Side-chain swaps in a minibinder against enoyl-CoA hydratase 2

The starting design is a 90-residue minibinder, modelled with its first and third helices lying against enoyl-CoA hydratase 2 from Basidiomycota.

Target sequence: MSDFKSTAIFKQIQEGLAGFPENERKNLQKKTNAVFEFHVKNAGGKELVQTIDLKKDATVYEGPAKGKADCIINLGDDTFADLADGKLNGQKAFMSGKLKVKGNIMLATKLDAVLKAQKSKA

Starting design: SEEREEREHDEVVFRFLKKNLRKFRRAVRRSPLRRNPEVRRALRQARKDMRYVLRMKREGKFDLQNPEVFRTLDRLLKSLMVILEHLLDQ

Predicted starting complex, target first:
């Protein structure tokens, strides 16, 4: 039972990453080489924190980054869902203030590639 | 204050774009990419858009709530992303 649309999406990204052939997974890690920590807020004001590690491993896990996060991203649950659906792109979300980014902002503009991992299994 | 926070975000966007345009311009000049037509076009567009933004800041009109300013910065960012893709492929 989740108060967040993002919960299912993070799980789909994890499954997508796990489904890549090892050479493709390592290529994604090499090109991204970053740890993304997401702070997702829903309409009720609750917060979900999840991390996508594309530096050490190709994994998604609950909670803040266990080491250094290269990019910490604060956004709404609906914004996260729109990004994952392709209805909003990372560049425009950043420009409009729907993404608040600490750390390497250029990595945040590459979120579309990270979030597409769940779609590449299709 | 919401107005202060909006201006702070606008400044974050500006500094990010300015810093990366400077970095990418230098990297392109030191590589074969300086002869790549797509990279040259993207760099020309990015520089043109940055000149517009600098004029808006000088005139006190830099505001991402202004659609023309927003579109110009969006185009500038897209140009930088084109250049970045080429730089990463090297």
């Amino acid at each position: 039972m989740s108060d967040f649309k993002s919960t299912a999406i993070f799980k789909q990204i994890q499954e997508g990453l796990a489904g890549f052939p090892e050479n493709e997974r390592k290529n994604l890690q090499k090109k991204t080489n970053a740890v993304f920590e997401f702070h997702v807020k829903n309409a009720g004001g609750k917060e979900l924190v999840q991390t996508i590690d594309l530096k050490k491993d190709a994994t998604v896990y609950e909670g803040p980054a266990k080491g250094k996060a290269d990019c910490i991203i604060n956004l709404g649950d609906d914004t996260f869902a729109d990004l994952a659906d392709g209805k909003l792109n990372g560049q425009k979300a950043f420009m409009s203030g729907k993404l608040k980014v600490k750390g390497n902002i250029m990595l945040a503009t590459k979120l579309d590639a990270v979030l597409k991992a769940q779609k590449s299994k299709a | 204050s919401e107005e202060r926070e909006e201006r702070e975000h606008d400044e974050v966007v500006f500094r990010f774009l300015k810093k990366n345009l400077r970095k990418f311009r230098r990297a392109v000049r030191r590589s074969p990419l300086r002869r790549n037509p797509e990279v040259r076009r993207a760099l020309r567009q990015a520089r043109k858009d940055m000149r517009y933004v600098l004029r808006m800041k000088r005139e006190g009109k830099f505001d991402l709530q202004n659609p023309e300013v927003f579109r110009t910065l969006d185009r500038l960012l897209k140009s930088l992303m084109v250049i970045l893709e080429h730089l990463l492929d090297q």

The structures here are predicted, and the binding outcomes are computed from them rather than measured.

On the binder's first helix, His9, Val13 and Phe16 gather around target Phe94, while Asn20 and Phe24 meet target Met106. On its third helix, Phe70, Leu73 and Leu77 rest against target Met95. Each variant is built on the current lead, the best design so far, and compared with it. Swaps are always in the binder, and residues numbered above 90 always belong to the target.

1. Leu73 sits against target Met95. Can I order Leu73Ala without worrying about losing binding? Prediction: Yes, binding should improve greatly. Alanine only grazes Met95, but binder His9 gains a hydrogen bond to that residue's backbone, and binder Asp74 gains hydrogen bonds to target Gln91. The smaller side chain may let the helices settle better. This variant becomes the current lead.

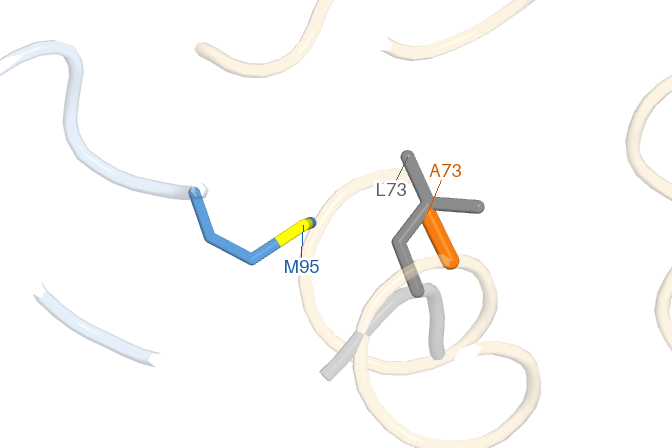
Leu73Ala beside target Met95, with the old side chain gray, the new one orange and the target blue. Each close-up shows one of several predicted models, with close polar atoms joined by dashes; some don't hold up in repeat predictions, and the text doesn't count them.

2. Leu64, in a binder loop, just brushes target Met95. What is the expected outcome of Leu64Met? Prediction: Binding is likely comparable. Methionine makes fuller contact with Met95, apparently to little benefit, and the current lead stays.

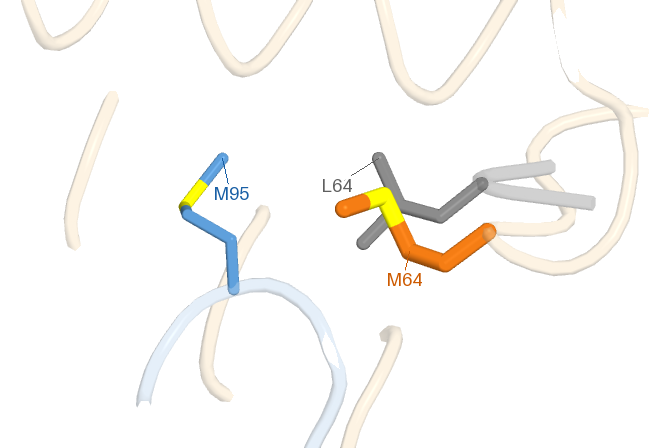
Leu64Met beside target Met95.

3. Phe16 touches target Phe94, Ile105 and Met106, while Glu85, on the third helix, has no lasting partner. Will the target be bound less tightly after Phe16Met + Glu85Asp? Prediction: No, it should be bound more tightly. Met16 keeps Phe94 and Ile105, Asp85 forms a salt bridge with target Lys110, and binder Leu80 reaches Met106. The charge pair or methionine's flexibility could explain the gain, and both swaps are carried forward.

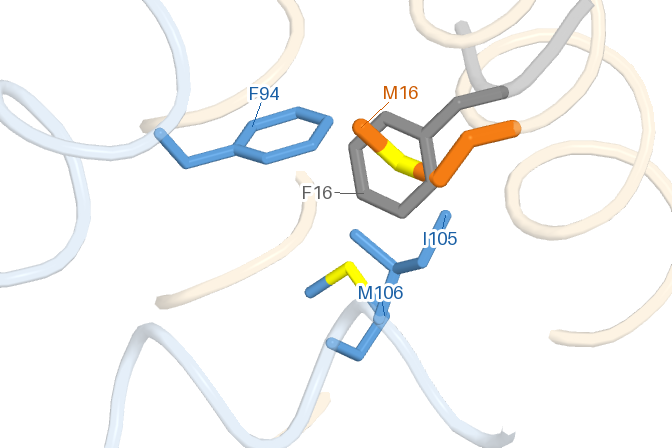
Phe16Met with target Phe94, Ile105 and Met106.

4. Phe70 leans on target Met95, and nearby Asp74 hydrogen-bonds to target Gln91. Is Phe70Gln + Asp74Thr predicted to bind more strongly? Prediction: No, it appears to bind much more weakly. Both new residues merely skim the target. Losing the aromatic cover over Met95, the hydrogen bonds, or both may be responsible.

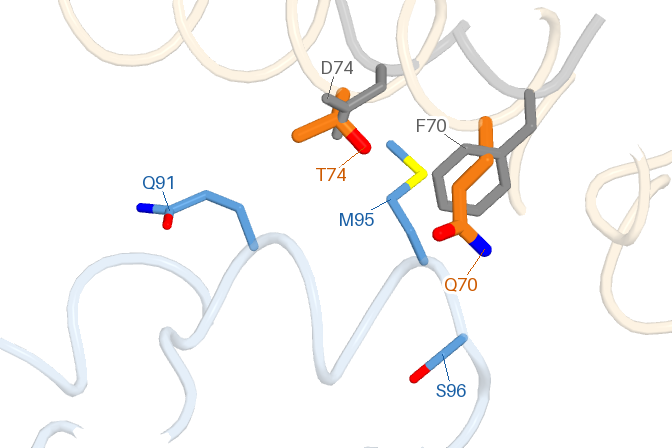
Phe70Gln + Asp74Thr with target Gln91, Met95 and Ser96.

5. Leu80, on the third helix, contacts target Met106. True or false: Leu80Glu makes a weaker binder? Prediction: True, it is expected to weaken. Glutamate finds no stable contact, and its charge probably suits the nonpolar methionine poorly.

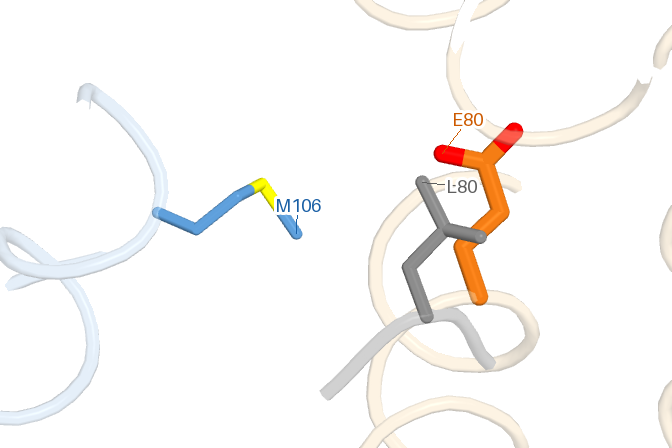
Leu80Glu beside target Met106.

6. Asp74 bonds to target Gln91 through both backbone and side chain, and Met81, two turns along, touches Gln91 and Thr109. Does Asp74Ala + Met81Thr lose affinity? Prediction: No, modelled affinity is preserved. Ala74 retains the backbone bond and Thr81 still meets Thr109. The lost contacts may be dispensable, or the swaps may offset each other. Neither is kept.

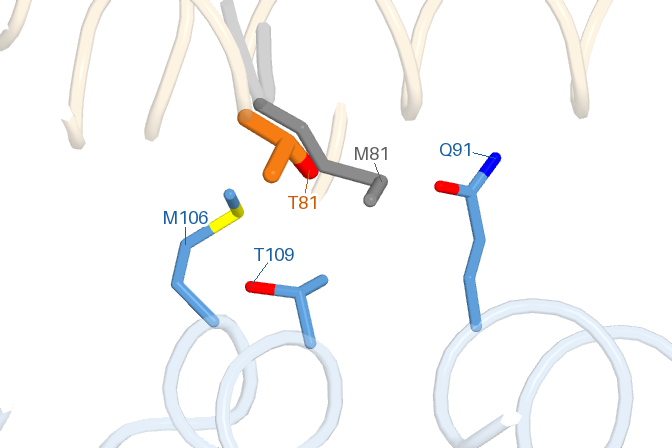
Met81Thr with target Gln91, Met106 and Thr109.

7. His9 hydrogen-bonds to the target backbone at Phe94 and Met95 and nestles against Phe94 and Gly97. Can I order His9Met without risking binding? Prediction: No, binding likely drops sharply. The binder can no longer be placed with confidence, so its new contacts are unknown. A plausible cause is that methionine cannot reproduce histidine's hydrogen bonds.

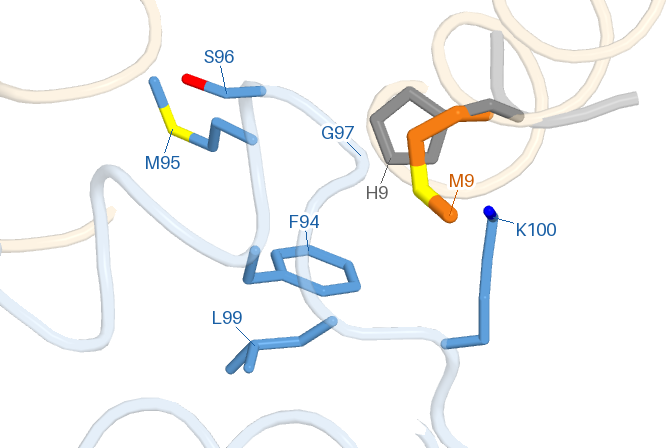
His9Met with target Phe94, Met95, Gly97 and their neighbors.

8. The current lead still has His9 bonded to the backbone of target Phe94 and Met95. What should we expect from His9Tyr? Prediction: Binding is likely to be severely impaired. Tyrosine keeps the Phe94 bond and the packing but loses the Met95 bond. This end of the target helix seems to suit histidine's size and bonding geometry.

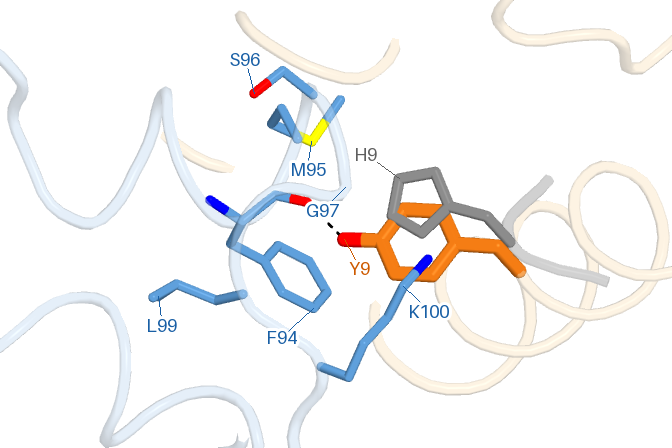
His9Tyr with target Phe94, Met95, Gly97 and their neighbors.

9. Leu77 lies among target Gln91, Met95 and Met106. Will the target be held less tightly after Leu77His? Prediction: Yes, the computed binding is weaker. Histidine additionally reaches Phe94 and Thr109, but burying a polar ring between methionines probably costs more than those contacts return.

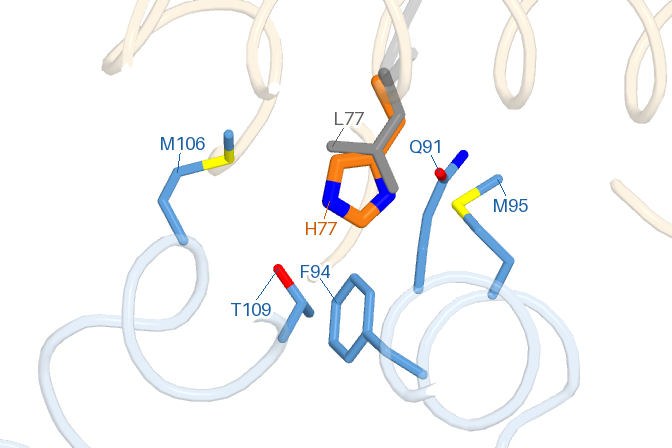
Leu77His among target Gln91, Phe94, Met95, Met106 and Thr109.

10. Met16 touches target Phe94 and Ile105, while Leu77 spans Gln91, Met95 and Met106. Is Met16Phe + Leu77Phe predicted to bind more strongly? Prediction: No, it appears to bind more weakly. Phe16 adds Met106 and Phe77 adds Phe94 and Thr109, yet binder Asn20 and Leu80 lose Met106. The rings may crowd the interface, though neither can be blamed alone.

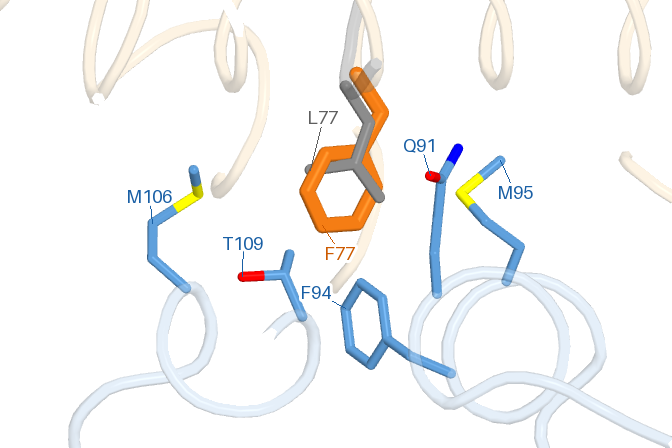
Leu77Phe among target Gln91, Phe94, Met95, Met106 and Thr109.

11. Asp74 hydrogen-bonds to target Gln91, and Lys78, a turn away, rests against it. True or false: Asp74Met + Lys78Arg weakens the binder? Prediction: False; its expected binding barely shifts. Met74 lies against Gln91, Lys92 and Met95, while Arg78 makes no consistent contact. New packing may compensate for the lost bonds. The current lead is unchanged.

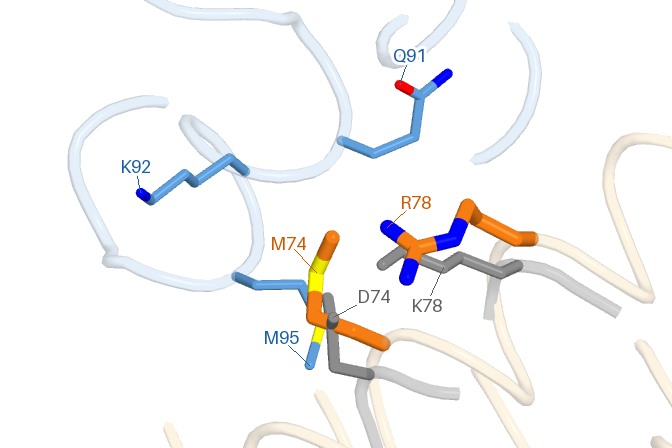
Asp74Met + Lys78Arg with target Gln91, Lys92 and Met95.

12. Val13 fits against target Phe94 and Met95. Does Val13Leu lose affinity? Prediction: Yes, a loss is expected. Leucine touches the same pair, but binder Asp74 loses its backbone bond to Gln91. The longer side chain may nudge the binder out of position.

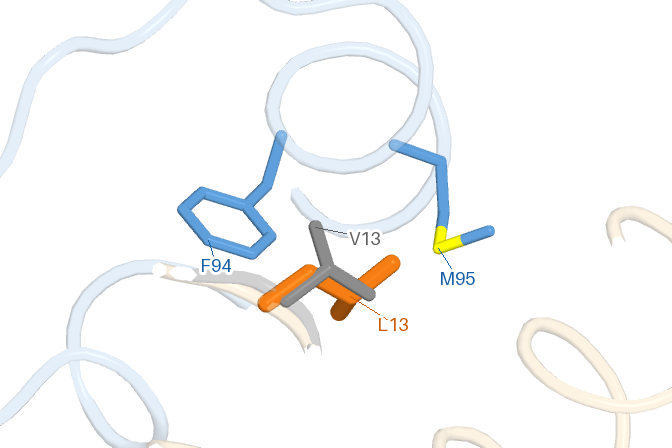
Val13Leu beside target Phe94 and Met95.

13. Met16 covers target Phe94 and Ile105. Can I order Met16Arg without worrying about binding? Prediction: No, binding likely drops. Arginine keeps only Ile105, and binder Val12 also loses Phe94. This greasy patch is probably a poor home for a charge.

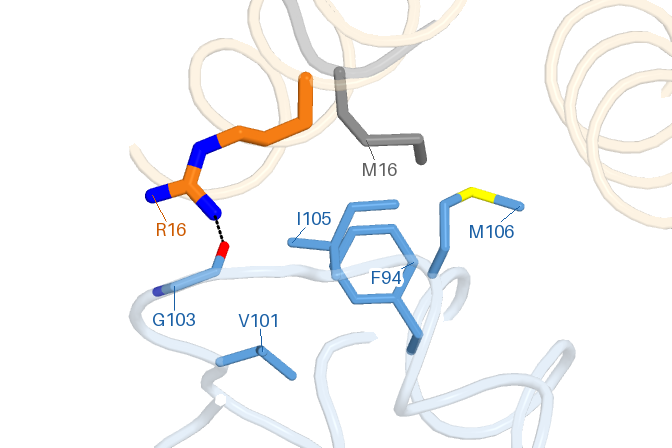
Met16Arg with target Phe94, Ile105, Met106 and nearby residues.

14. Near the binder's C-terminus, Asp85 and Asp89 form salt bridges with target Lys110 and target Lys31, respectively. How should Asp85Tyr + Asp89Tyr compare with the current lead? Prediction: Binding is likely impaired. Tyr85 has no regular partner, while Tyr89 lies against target Lys31 and hydrogen-bonds to its backbone. That apparently fails to replace the charge pairing.

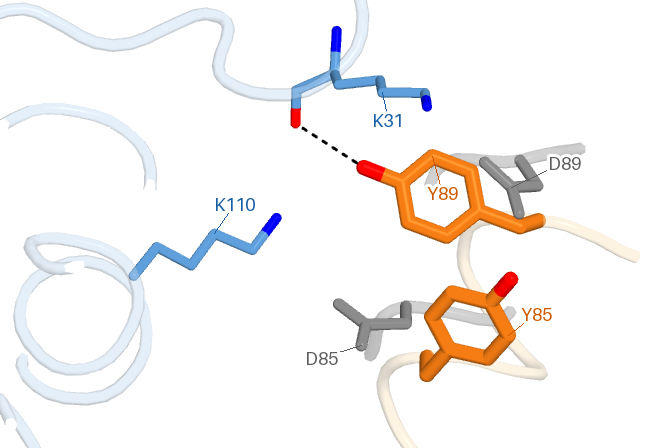
Asp85Tyr + Asp89Tyr with target Lys31 and Lys110.

15. Val13 meets target Phe94 and Met95, and Leu77 meets Gln91, Met95 and Met106. Will the target be bound less tightly after Val13Ile + Leu77Asn? Prediction: Yes, modelled binding is far weaker. No reliable bound arrangement emerges, so contacts cannot explain the result. Extra bulk at position 13 and polarity at 77 are both plausible causes.

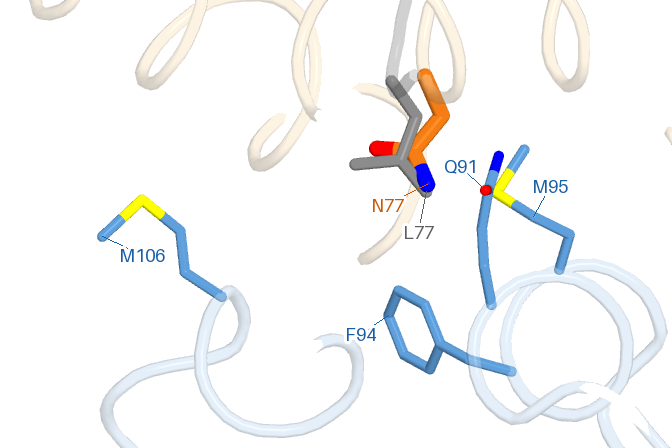
Leu77Asn with target Gln91, Phe94, Met95 and Met106.

16. Asp74 holds target Gln91 through backbone and side-chain hydrogen bonds. Is Asp74Asn predicted to bind more strongly? Prediction: No, it appears comparable. The similarly shaped asparagine keeps the side-chain bond and loses the backbone one, suggesting that a negative charge is unnecessary here. The swap is not adopted.

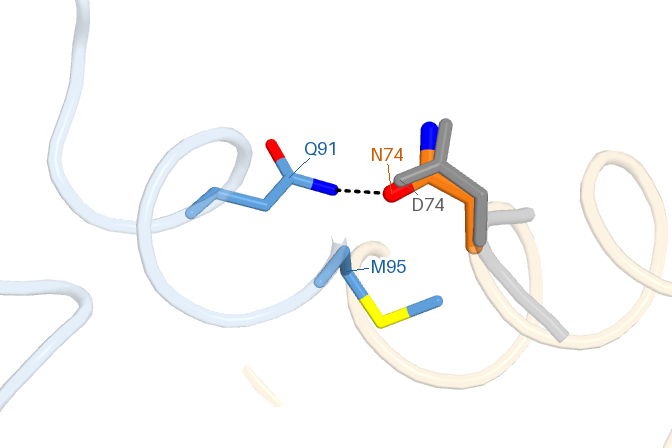
Asp74Asn beside target Gln91 and Met95.

17. Leu64 lightly touches target Met95, and Asp85 pairs with target Lys110. True or false: Leu64Phe + Asp85Asn makes a weaker binder? Prediction: True, it should be much weaker. Phe64 presses against Met95, and Asn85 trades the salt bridge for a hydrogen bond. The lost charge may matter, but so may the bulkier loop residue.

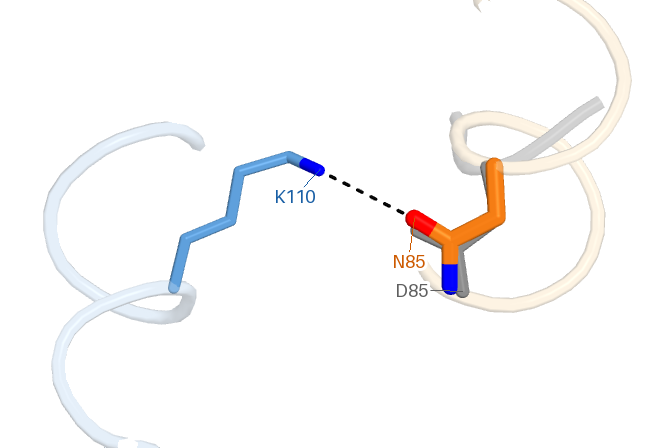
Asp85Asn beside target Lys110.

18. Met81 reaches target Gln91 and Thr109. Does Met81Ala lose affinity? Prediction: No, it is expected to gain affinity. Alanine keeps Thr109, while binder Phe70 picks up Lys92 and binder Leu77 picks up Phe94. Trimming the side chain may let the third helix seat better. This variant becomes the current lead.

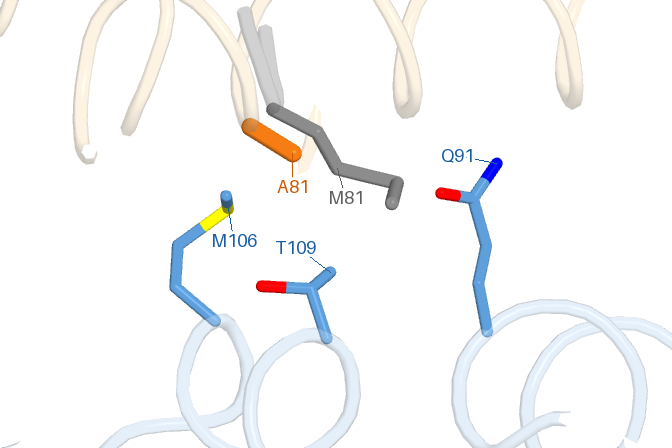
Met81Ala with target Gln91, Met106 and Thr109.

The best design of the series carries Phe16Met + Leu73Ala + Met81Ala + Glu85Asp. Its interface is modelled with confidence, and it is predicted to bind far better than the start.

Final design: SEEREEREHDEVVFRMLKKNLRKFRRAVRRSPLRRNPEVRRALRQARKDMRYVLRMKREGKFDLQNPEVFRTADRLLKSLAVILDHLLDQ

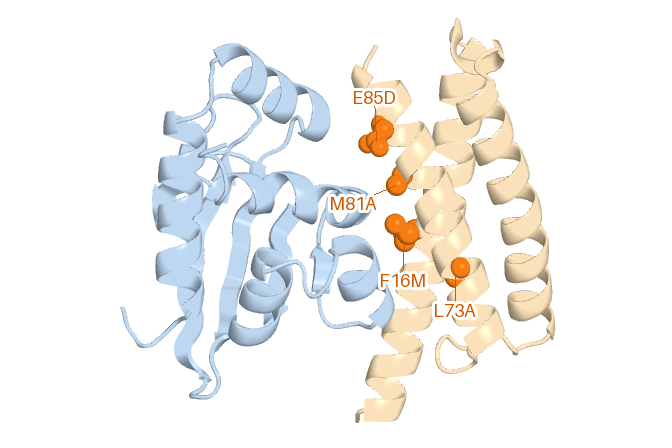
The final complex, with the target pale blue, the binder pale orange and side chains that differ from the start as orange spheres.

The predictions favor a binder that covers target Phe94, Met95, Ile105 and Met106 with closely fitted nonpolar side chains: Val13, Met16, Phe70, Leu77 and Leu80. Beside these, they favor small residues, with alanine at 73 and 81 each helping as a single swap. Among polar contacts, they favor His9 against the target backbone and probably Asp85 opposite target Lys110, although no variant isolates the latter. Binder position 74 is more forgiving, accepting asparagine alone and alanine or methionine in paired swaps.

The predictions argue against replacing His9, putting a charge at binder position 16 or 80, enlarging Val13, or giving position 77 a polar or aromatic side chain. On this surface, they favor a good fit over simply touching more of the target.